Researcher: The target is a bacterial phage baseplate plug family protein: MTISTKLPLFSEDIYRYSVVLAGQVRYLRFYYNQRASSWHVDIENEGHQTVIKGLALVADYPMMQDYSITGWDGYLYLFPKSNAHLINLKDSKFTIAEHYELYHVYVPERDLE

The starting nanobody, numbered sequentially like the target, is: QVQLVESGGGVVQAGGSLRLSCAASGSNFRILRMAWYRQAPGNVRRLVAAIEVFRGKINYEDSVRGRFTISRDNAENTVSLQMNSLKPEDTAIYYCNVDALTPGYDSATDSWGQGTQVTVSS

Modelled complex:
């Protein structure tokens, strides 16, 4: 059974919150990178140690961690709300929450029930 | 939102083979996981096989490992279950199950097929 958690998106230039992902407390810090014209996220564990830094958000694609990140399970998925017209992510600085939903997705390794 | 069309069930002799297929359709969704479940008379519905779309991880119930093979066609959003060396104990209604992201939901939603009967005679 797939478990997903919707991760709130906002239009502030930088913001931060905590969430439980795959049973672990994570601190997420979102910011818009003006030079790259894209949104990025930093993720820390409960002890505020870096899990990943500077992950660029890419729409309609599973943003998979390097598979070798200790203690991280799952992937991030930035889902466009309209399948008919994908919105250019570079133009979404102020409207990302209007046009996208962000999810963390994982499948527990527990036995089949 | 996601509709599932199952096919491939039927009656077969022990030792025989069947191939189940399930096609997912809808307007705006992204499939995360596809699975087959079965329910024998008087029992609860139990997982038979599952495949994660992006990571490719496959899980099988112990009793079918080595006999059943789950596979997926990403281009058609179709999952199949190749069932070989069938036993009378495999007699059940088989259900397709799909976990998907759909706009407007806080988490992934799951969809179920109507089920297809598989009967293995001795």
């Amino acid at each position: 059974m797939t478990i997903s958690t919707k991760l709130p998106l906002f239009s502030e230039d930088i913001y931060r919150y905590s969430v439980v992902l795959a049973g672990q407390v994570r601190y997420l810090r979102f910011y818009y990178n003006q030079r790259a014209s894209s949104w990025h996220v930093d993720i820390e564990n409960e002890g505020h140690q870096t899990v990943i830094k500077g992950l660029a958000l890419v729409a309609d694609y599973p943003m998979m961690q390097d598979y070798s990140i200790t203690g991280w399970d799952g992937y991030l998925y930035l889902f466009p709300k309209s399948n008919a017209h994908l919105i250019n992510l570079k133009d979404s600085k102020f409207t990302i929450a209007e046009h996208y939903e962000l999810y963390h997705v994982y499948v527990p390794e527990r036995d089949l029930e | 939102q996601v509709q599932l069309v199952e096919s491939g069930g039927g009656v077969v002799q022990a030792g025989g083979s069947l191939r189940l297929s399930c096609a997912a359709s809808g307007s705006n969704f992204r499939i995360l996981r596809m699975a087959w479940y079965r329910q024998a008379p008087g029992n609860v519905r139990r997982l038979v096989a599952a495949i994660e779309v992006f990571r490719g991880k496959i899980n099988y119930e112990d009793s079918v490992r080595g006999r059943f093979t789950i596979s997926r066609d990403n281009a058609e959003n179709t999952v199949s279950l190749q069932m070989n060396s069938l036993k009378p104990e495999d007699t059940a209604i088989y259900y397709c199950n799909v976990d998907a992201l759909t706009p407007g939901y806080d988490s992934a939603t799951d969809s179920w097929g109507q089920g297809t009967q598989v009967t293995v005679s001795s």

Modeller: Every structure and binding outcome here is a prediction, with no measurement behind it.

Researcher: What does F54W do in the binder's CDR2?

Modeller: It is predicted to be tolerated, with no real gain. Tryptophan rests against target P62, Y75 and Y77 just as phenylalanine does, so the larger ring finds no new partner. Binder R55 and D106 lose their salt bridges. F54 stays.

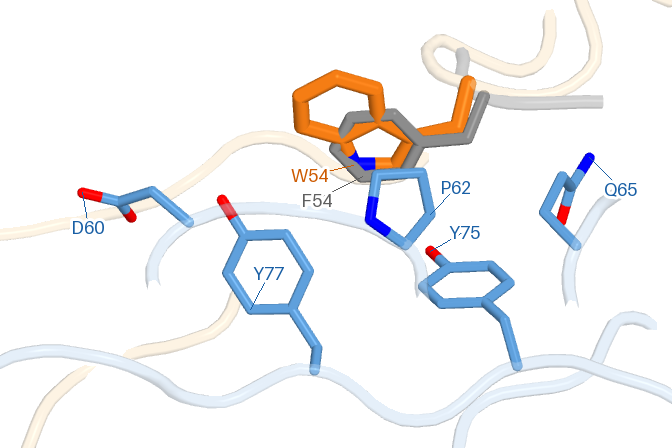
F54W beside target P62, Y75 and Y77, with the old side chain gray, the new one orange and target residues blue. These views use one predicted model apiece and draw its polar contacts as dashes; the text goes by what most predictions agree on, which may be fewer bonds.

Researcher: What about T102N in CDR3?

Modeller: Predicted affinity is essentially unchanged. Both small polar residues only graze target F79, E101 and Y103, so this position probably contributes little. T102 remains.

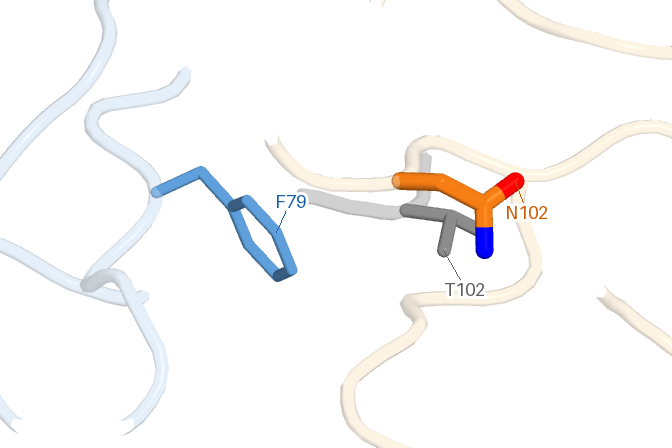
T102N near target F79.

Researcher: And N28G in CDR1?

Modeller: This is predicted to be neutral and is not kept. Asparagine hydrogen-bonds to the backbone of target K81, whereas glycine merely brushes target F79. That bond seems dispensable in the starting design.

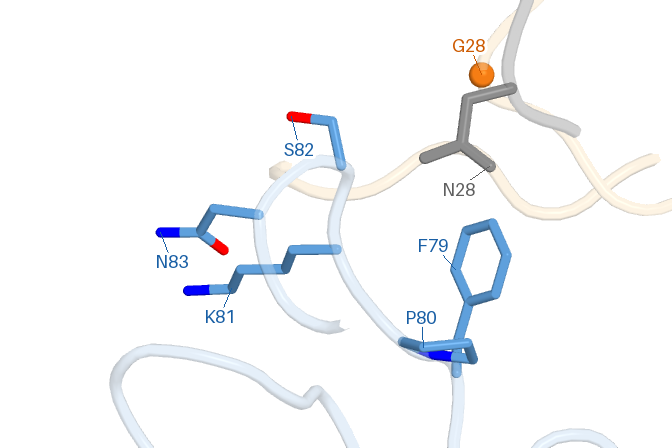
N28G beside the target stretch from F79 to N83.

Researcher: How does G104R in CDR3 fare?

Modeller: Predicted affinity holds about level. Glycine's backbone hydrogen bond to target E101 disappears, and arginine finds no lasting partner, not even that glutamate. The glycine stays.

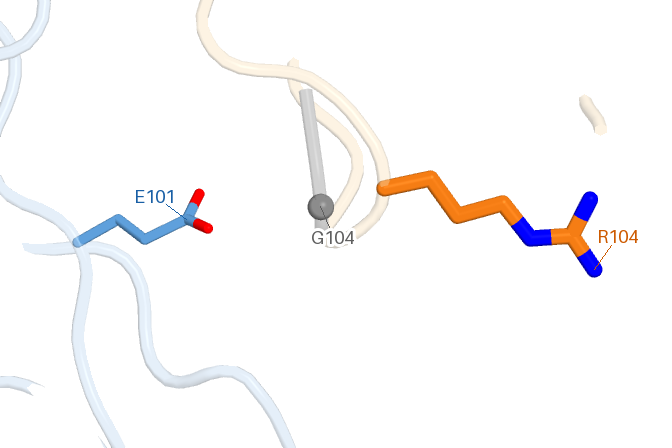
G104R near target E101.

Researcher: What happens with D106P in the same loop?

Modeller: It is predicted to be tolerated, without benefit. Aspartate makes a salt bridge and a backbone hydrogen bond with target K6. Proline, which has neither a charge nor an amide hydrogen, loses both and only skims the surface. Neither link appears essential, but the starting sequence remains the working design.

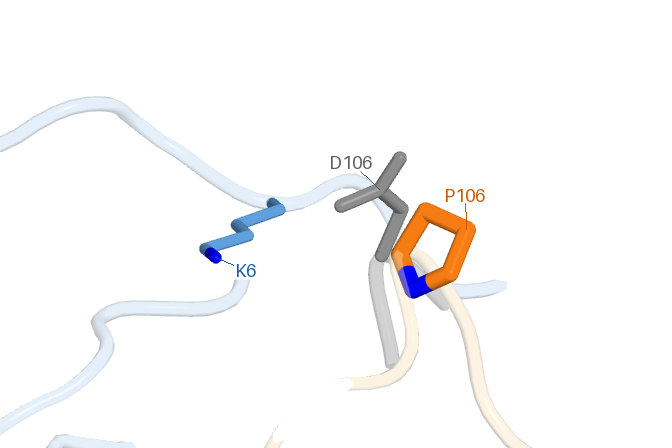
D106P near target K6.

Researcher: What about R55I in CDR2?

Modeller: Predicted affinity increases, and this mutant becomes the working design. Arginine's salt bridge to target D73 gives way to isoleucine lying against target Y75 and V107. Covering that nonpolar patch may be worth more than an ion pair competing with water. Binder E52 also gains a hydrogen bond to target T2, while binder D106 loses its salt bridge.

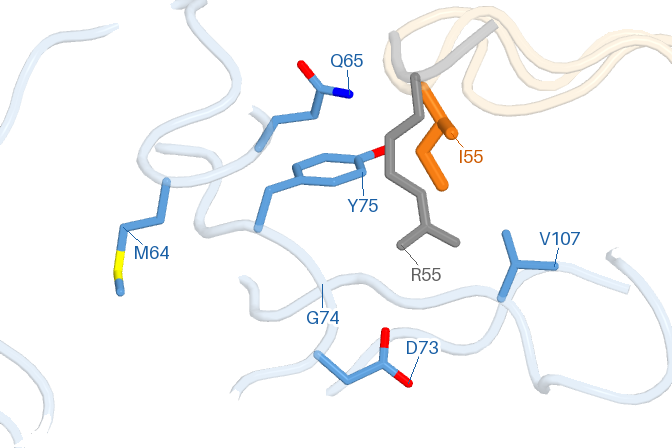
R55I among target D73, Y75 and V107.

Researcher: On that background, what does N28D do?

Modeller: Predicted affinity is about the same, so N28 stays. Asparagine contacts target F79 and N83 and hydrogen-bonds to the backbone of target P80 and K81, while aspartate makes no persistent contact. Other residues may compensate: binder R30 loses its salt bridge but bonds to the P80 backbone, and binder F54 reaches F79.

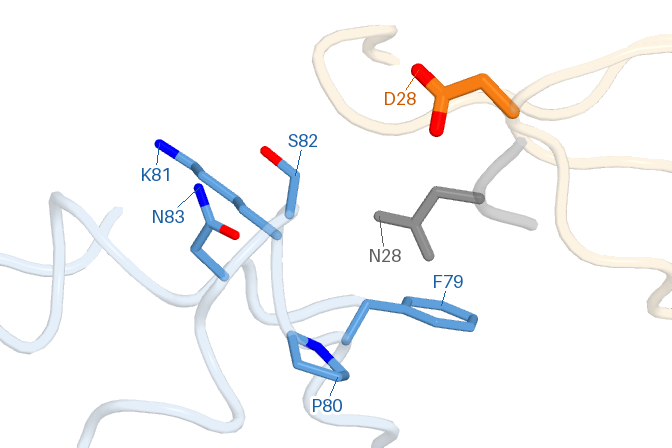
N28D alongside target F79, P80, K81 and N83.

Researcher: And L32F in CDR1?

Modeller: It is expected to reduce affinity sharply, and is dropped. Phenylalanine meets the same target residues as leucine, T2 and V105, but binder N28 loses contact with target F79 and N83, and binder R30 with target Y77. The bulkier ring plausibly pushes the rest of CDR1 out of place.

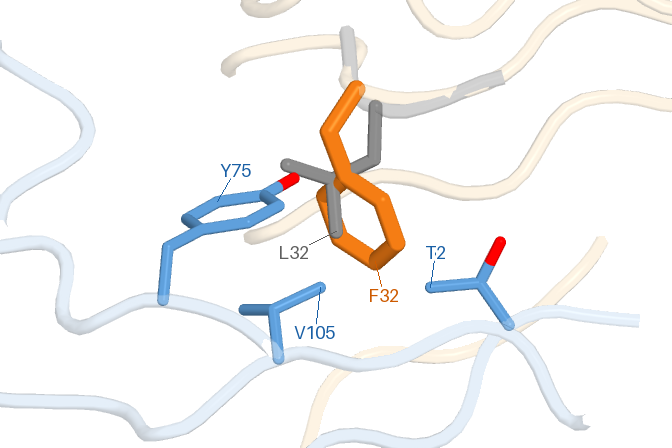
L32F next to target T2, Y75 and V105.

Researcher: What if G104R and D106R come together?

Modeller: Predicted affinity is far lower, so neither is kept. The backbone hydrogen bonds to target E101 and K6 both vanish, neither arginine settles on a partner, and CDR2 sheds contacts too. G104R alone and proline at 106 are each predicted to be tolerated in the starting design, so positive charge near target K6 is a suspect. Still, this pair cannot separate the two mutations.

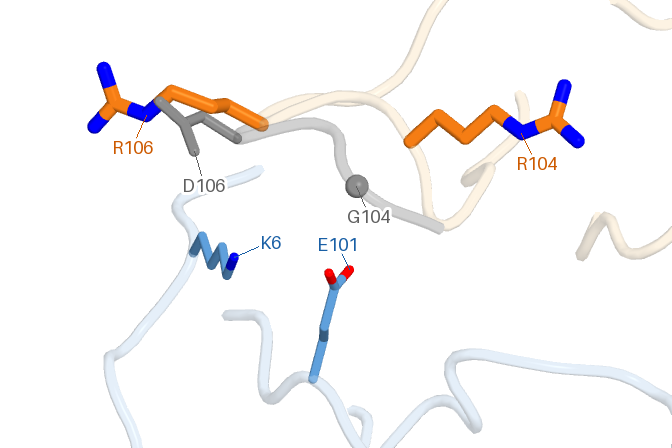
G104R and D106R with target E101 and K6.

Researcher: How about R33I in CDR1?

Modeller: Predicted affinity decreases, and R33 is retained. Isoleucine keeps arginine's contact with target M1 and adds T2. However, binder E52 loses its hydrogen bond to T2, and binder I55 leaves target Y75 and V107. Arginine may help hold CDR2 in position.

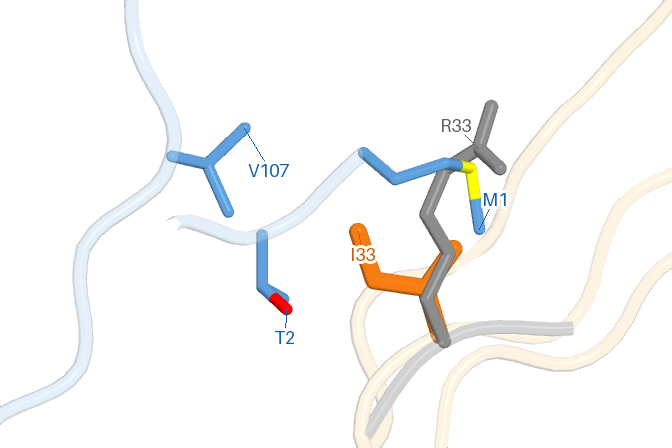
R33I near target M1, T2 and V107.

Researcher: What does Y105K do in CDR3?

Modeller: It is predicted to be advantageous and joins R55I in the working design. Tyrosine and lysine both hydrogen-bond to target Y103 through their backbone, so the contacts do not explain the gain.

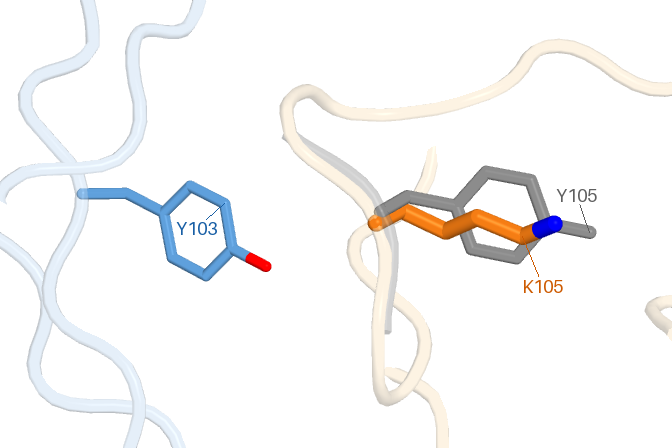
Y105K beside target Y103.

Researcher: And R30P in CDR1?

Modeller: This is predicted to be damaging, so R30 stays. Arginine pairs its charge with target D60 and lies across target Y77 and F79. Proline keeps only the F79 contact, the binder shifts on the target, and binder N28 loses its hydrogen bonds. Both arginine's reach and its charge probably help anchor the loop.

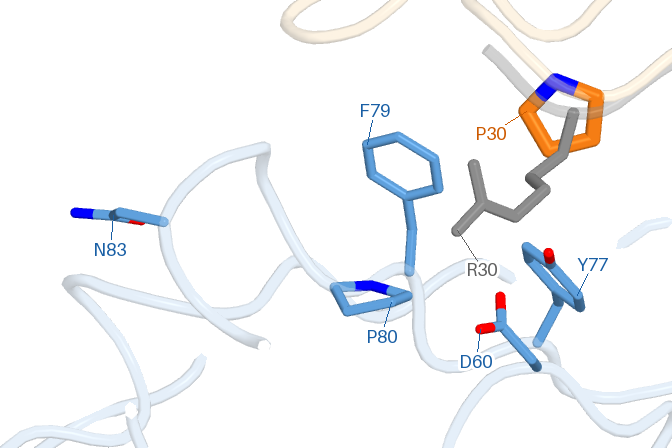
R30P with target D60, Y77 and F79.

Researcher: What about R30L combined with L101P in CDR3?

Modeller: Predicted affinity falls steeply, and both are discarded. Leucine at 30 keeps target Y77 and F79 and adds P62, but cannot form the salt bridge to D60. Position 101 leaves target Y77, F79 and Y103, with proline touching T2 and V105 instead as the binder repositions. Either mutation could be responsible.

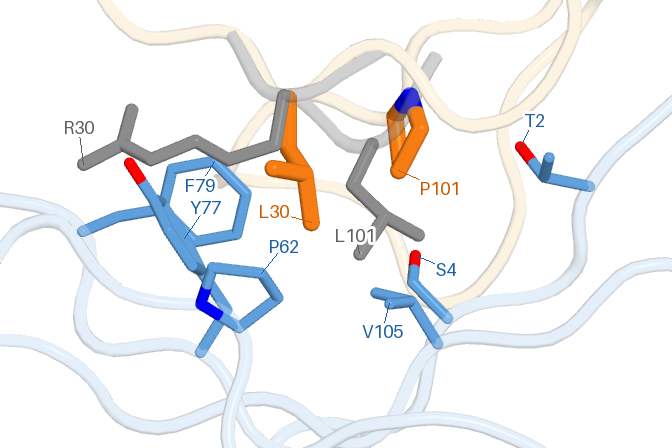
R30L and L101P near target T2, P62, Y77, F79 and V105, with the old binder overlaid on the new pose.

Researcher: How does N28Y fare?

Modeller: Predicted affinity is lower, and N28 remains. Tyrosine spreads along the target from F79 to N83 and keeps the hydrogen bond to the P80 backbone, but loses the one to K81. Binder R30 also leaves target Y77, and binder I55 leaves V107. Glycine is predicted to be tolerated here in the starting design, so the ring's bulk may matter more than the missing bond.

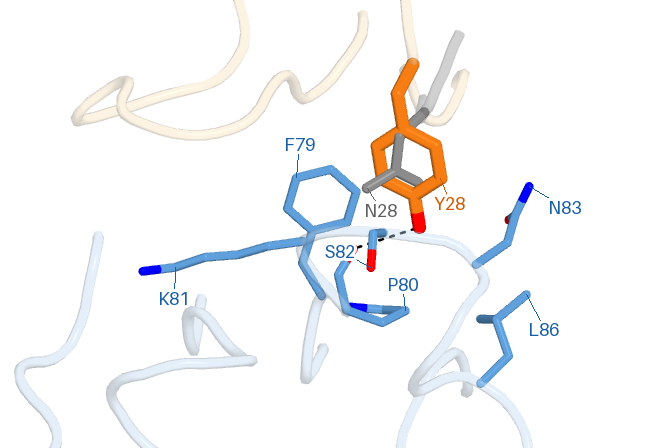
N28Y along target F79, P80, K81, S82 and N83.

Researcher: What happens with F54Y plus D99H in CDR3?

Modeller: Together they are expected to enhance affinity, and both enter the working design. Tyrosine preserves phenylalanine's contacts with target P62, Y75 and Y77, and its hydroxyl allows a new hydrogen bond to Y77. Aspartate at 99 scarcely reaches target T2 in the preceding design, whereas histidine sits against it and bonds to its backbone. Both look useful, but neither can be credited alone.

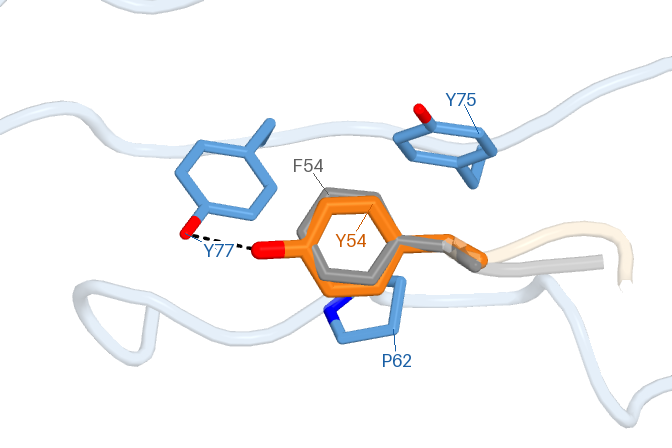
F54Y against target P62, Y75 and Y77.

Researcher: And L101F?

Modeller: It is predicted to be severely damaging, so leucine stays. Both side chains contact target Y77, F79 and Y103. With phenylalanine, though, binder N28 and H99 lose hydrogen bonds to target K81 and T2, and binder I55 loses target Q65. A ring seems too large for this spot and may wedge the surfaces apart.

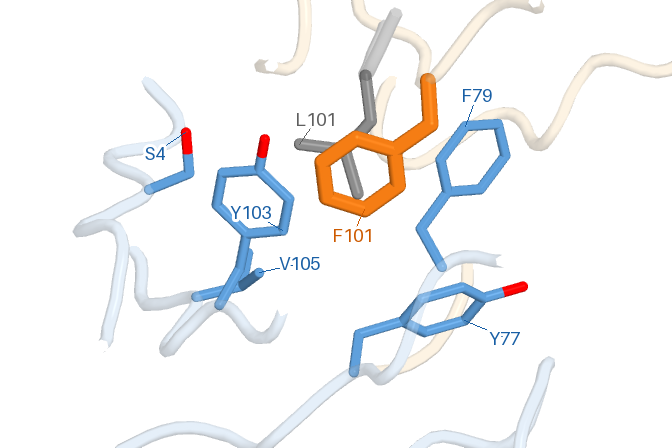
L101F among target Y77, F79 and Y103.

Researcher: What does N28D do in the current working design?

Modeller: Here predicted affinity decreases, and N28 is kept. Aspartate touches only target S82, giving up contact with F79 and N83 and the hydrogen bonds to the P80 and K81 backbone. Unlike asparagine, its side chain cannot donate such bonds. The compensating contacts seen with the earlier N28D mutant do not appear, which may explain the different outcome.

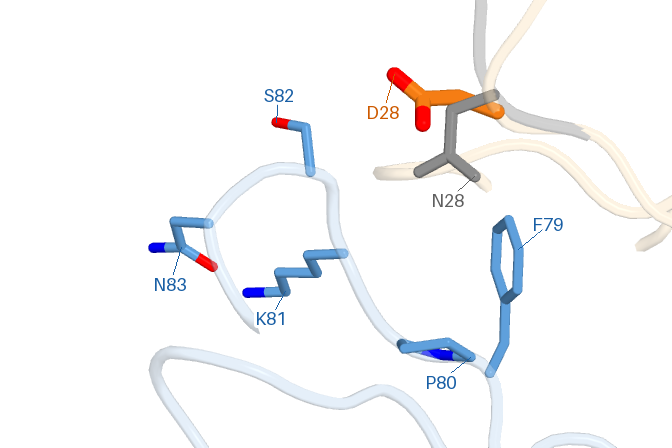
N28D beside target P80, K81, S82 and N83.

Researcher: Which design is best overall?

Modeller: The one carrying F54Y, R55I, D99H and Y105K. Its predicted affinity is much higher than the starting design's, and its interface is modelled with confidence. Its sequence is: QVQLVESGGGVVQAGGSLRLSCAASGSNFRILRMAWYRQAPGNVRRLVAAIEVYIGKINYEDSVRGRFTISRDNAENTVSLQMNSLKPEDTAIYYCNVHALTPGKDSATDSWGQGTQVTVSS

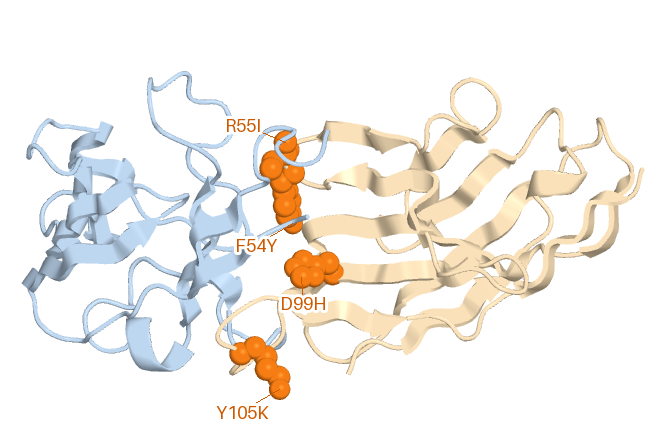
The whole final complex, with the target pale blue, the binder pale orange and the side chains that differ from the start as orange spheres.

Researcher: So what does this target want from a binder?

Modeller: The predictions favor a snug fit on the strands bearing target Y75, Y77, F79, Y103 and V105. That means leucine at binder 32 and 101, where phenylalanine is costly, an aromatic at 54, and nonpolar isoleucine at 55 over target Y75 and V107.

Around this core, they favor binder R30 bridging to target D60, N28 bonding to the backbone of target P80 and K81, and R33 left in place. Y54 and H99 are favored as a pair, adding hydrogen bonds to target Y77 and T2. Binder 104 to 108 contribute mostly backbone hydrogen bonds and accept some substitutions, with lysine preferred over tyrosine at 105.

The predictions argue against proline at 30, tyrosine or aspartate at 28 in the improved design, and the pairs R30L with L101P and G104R with D106R. A larger side chain that keeps its own contacts can still cost its neighbors theirs.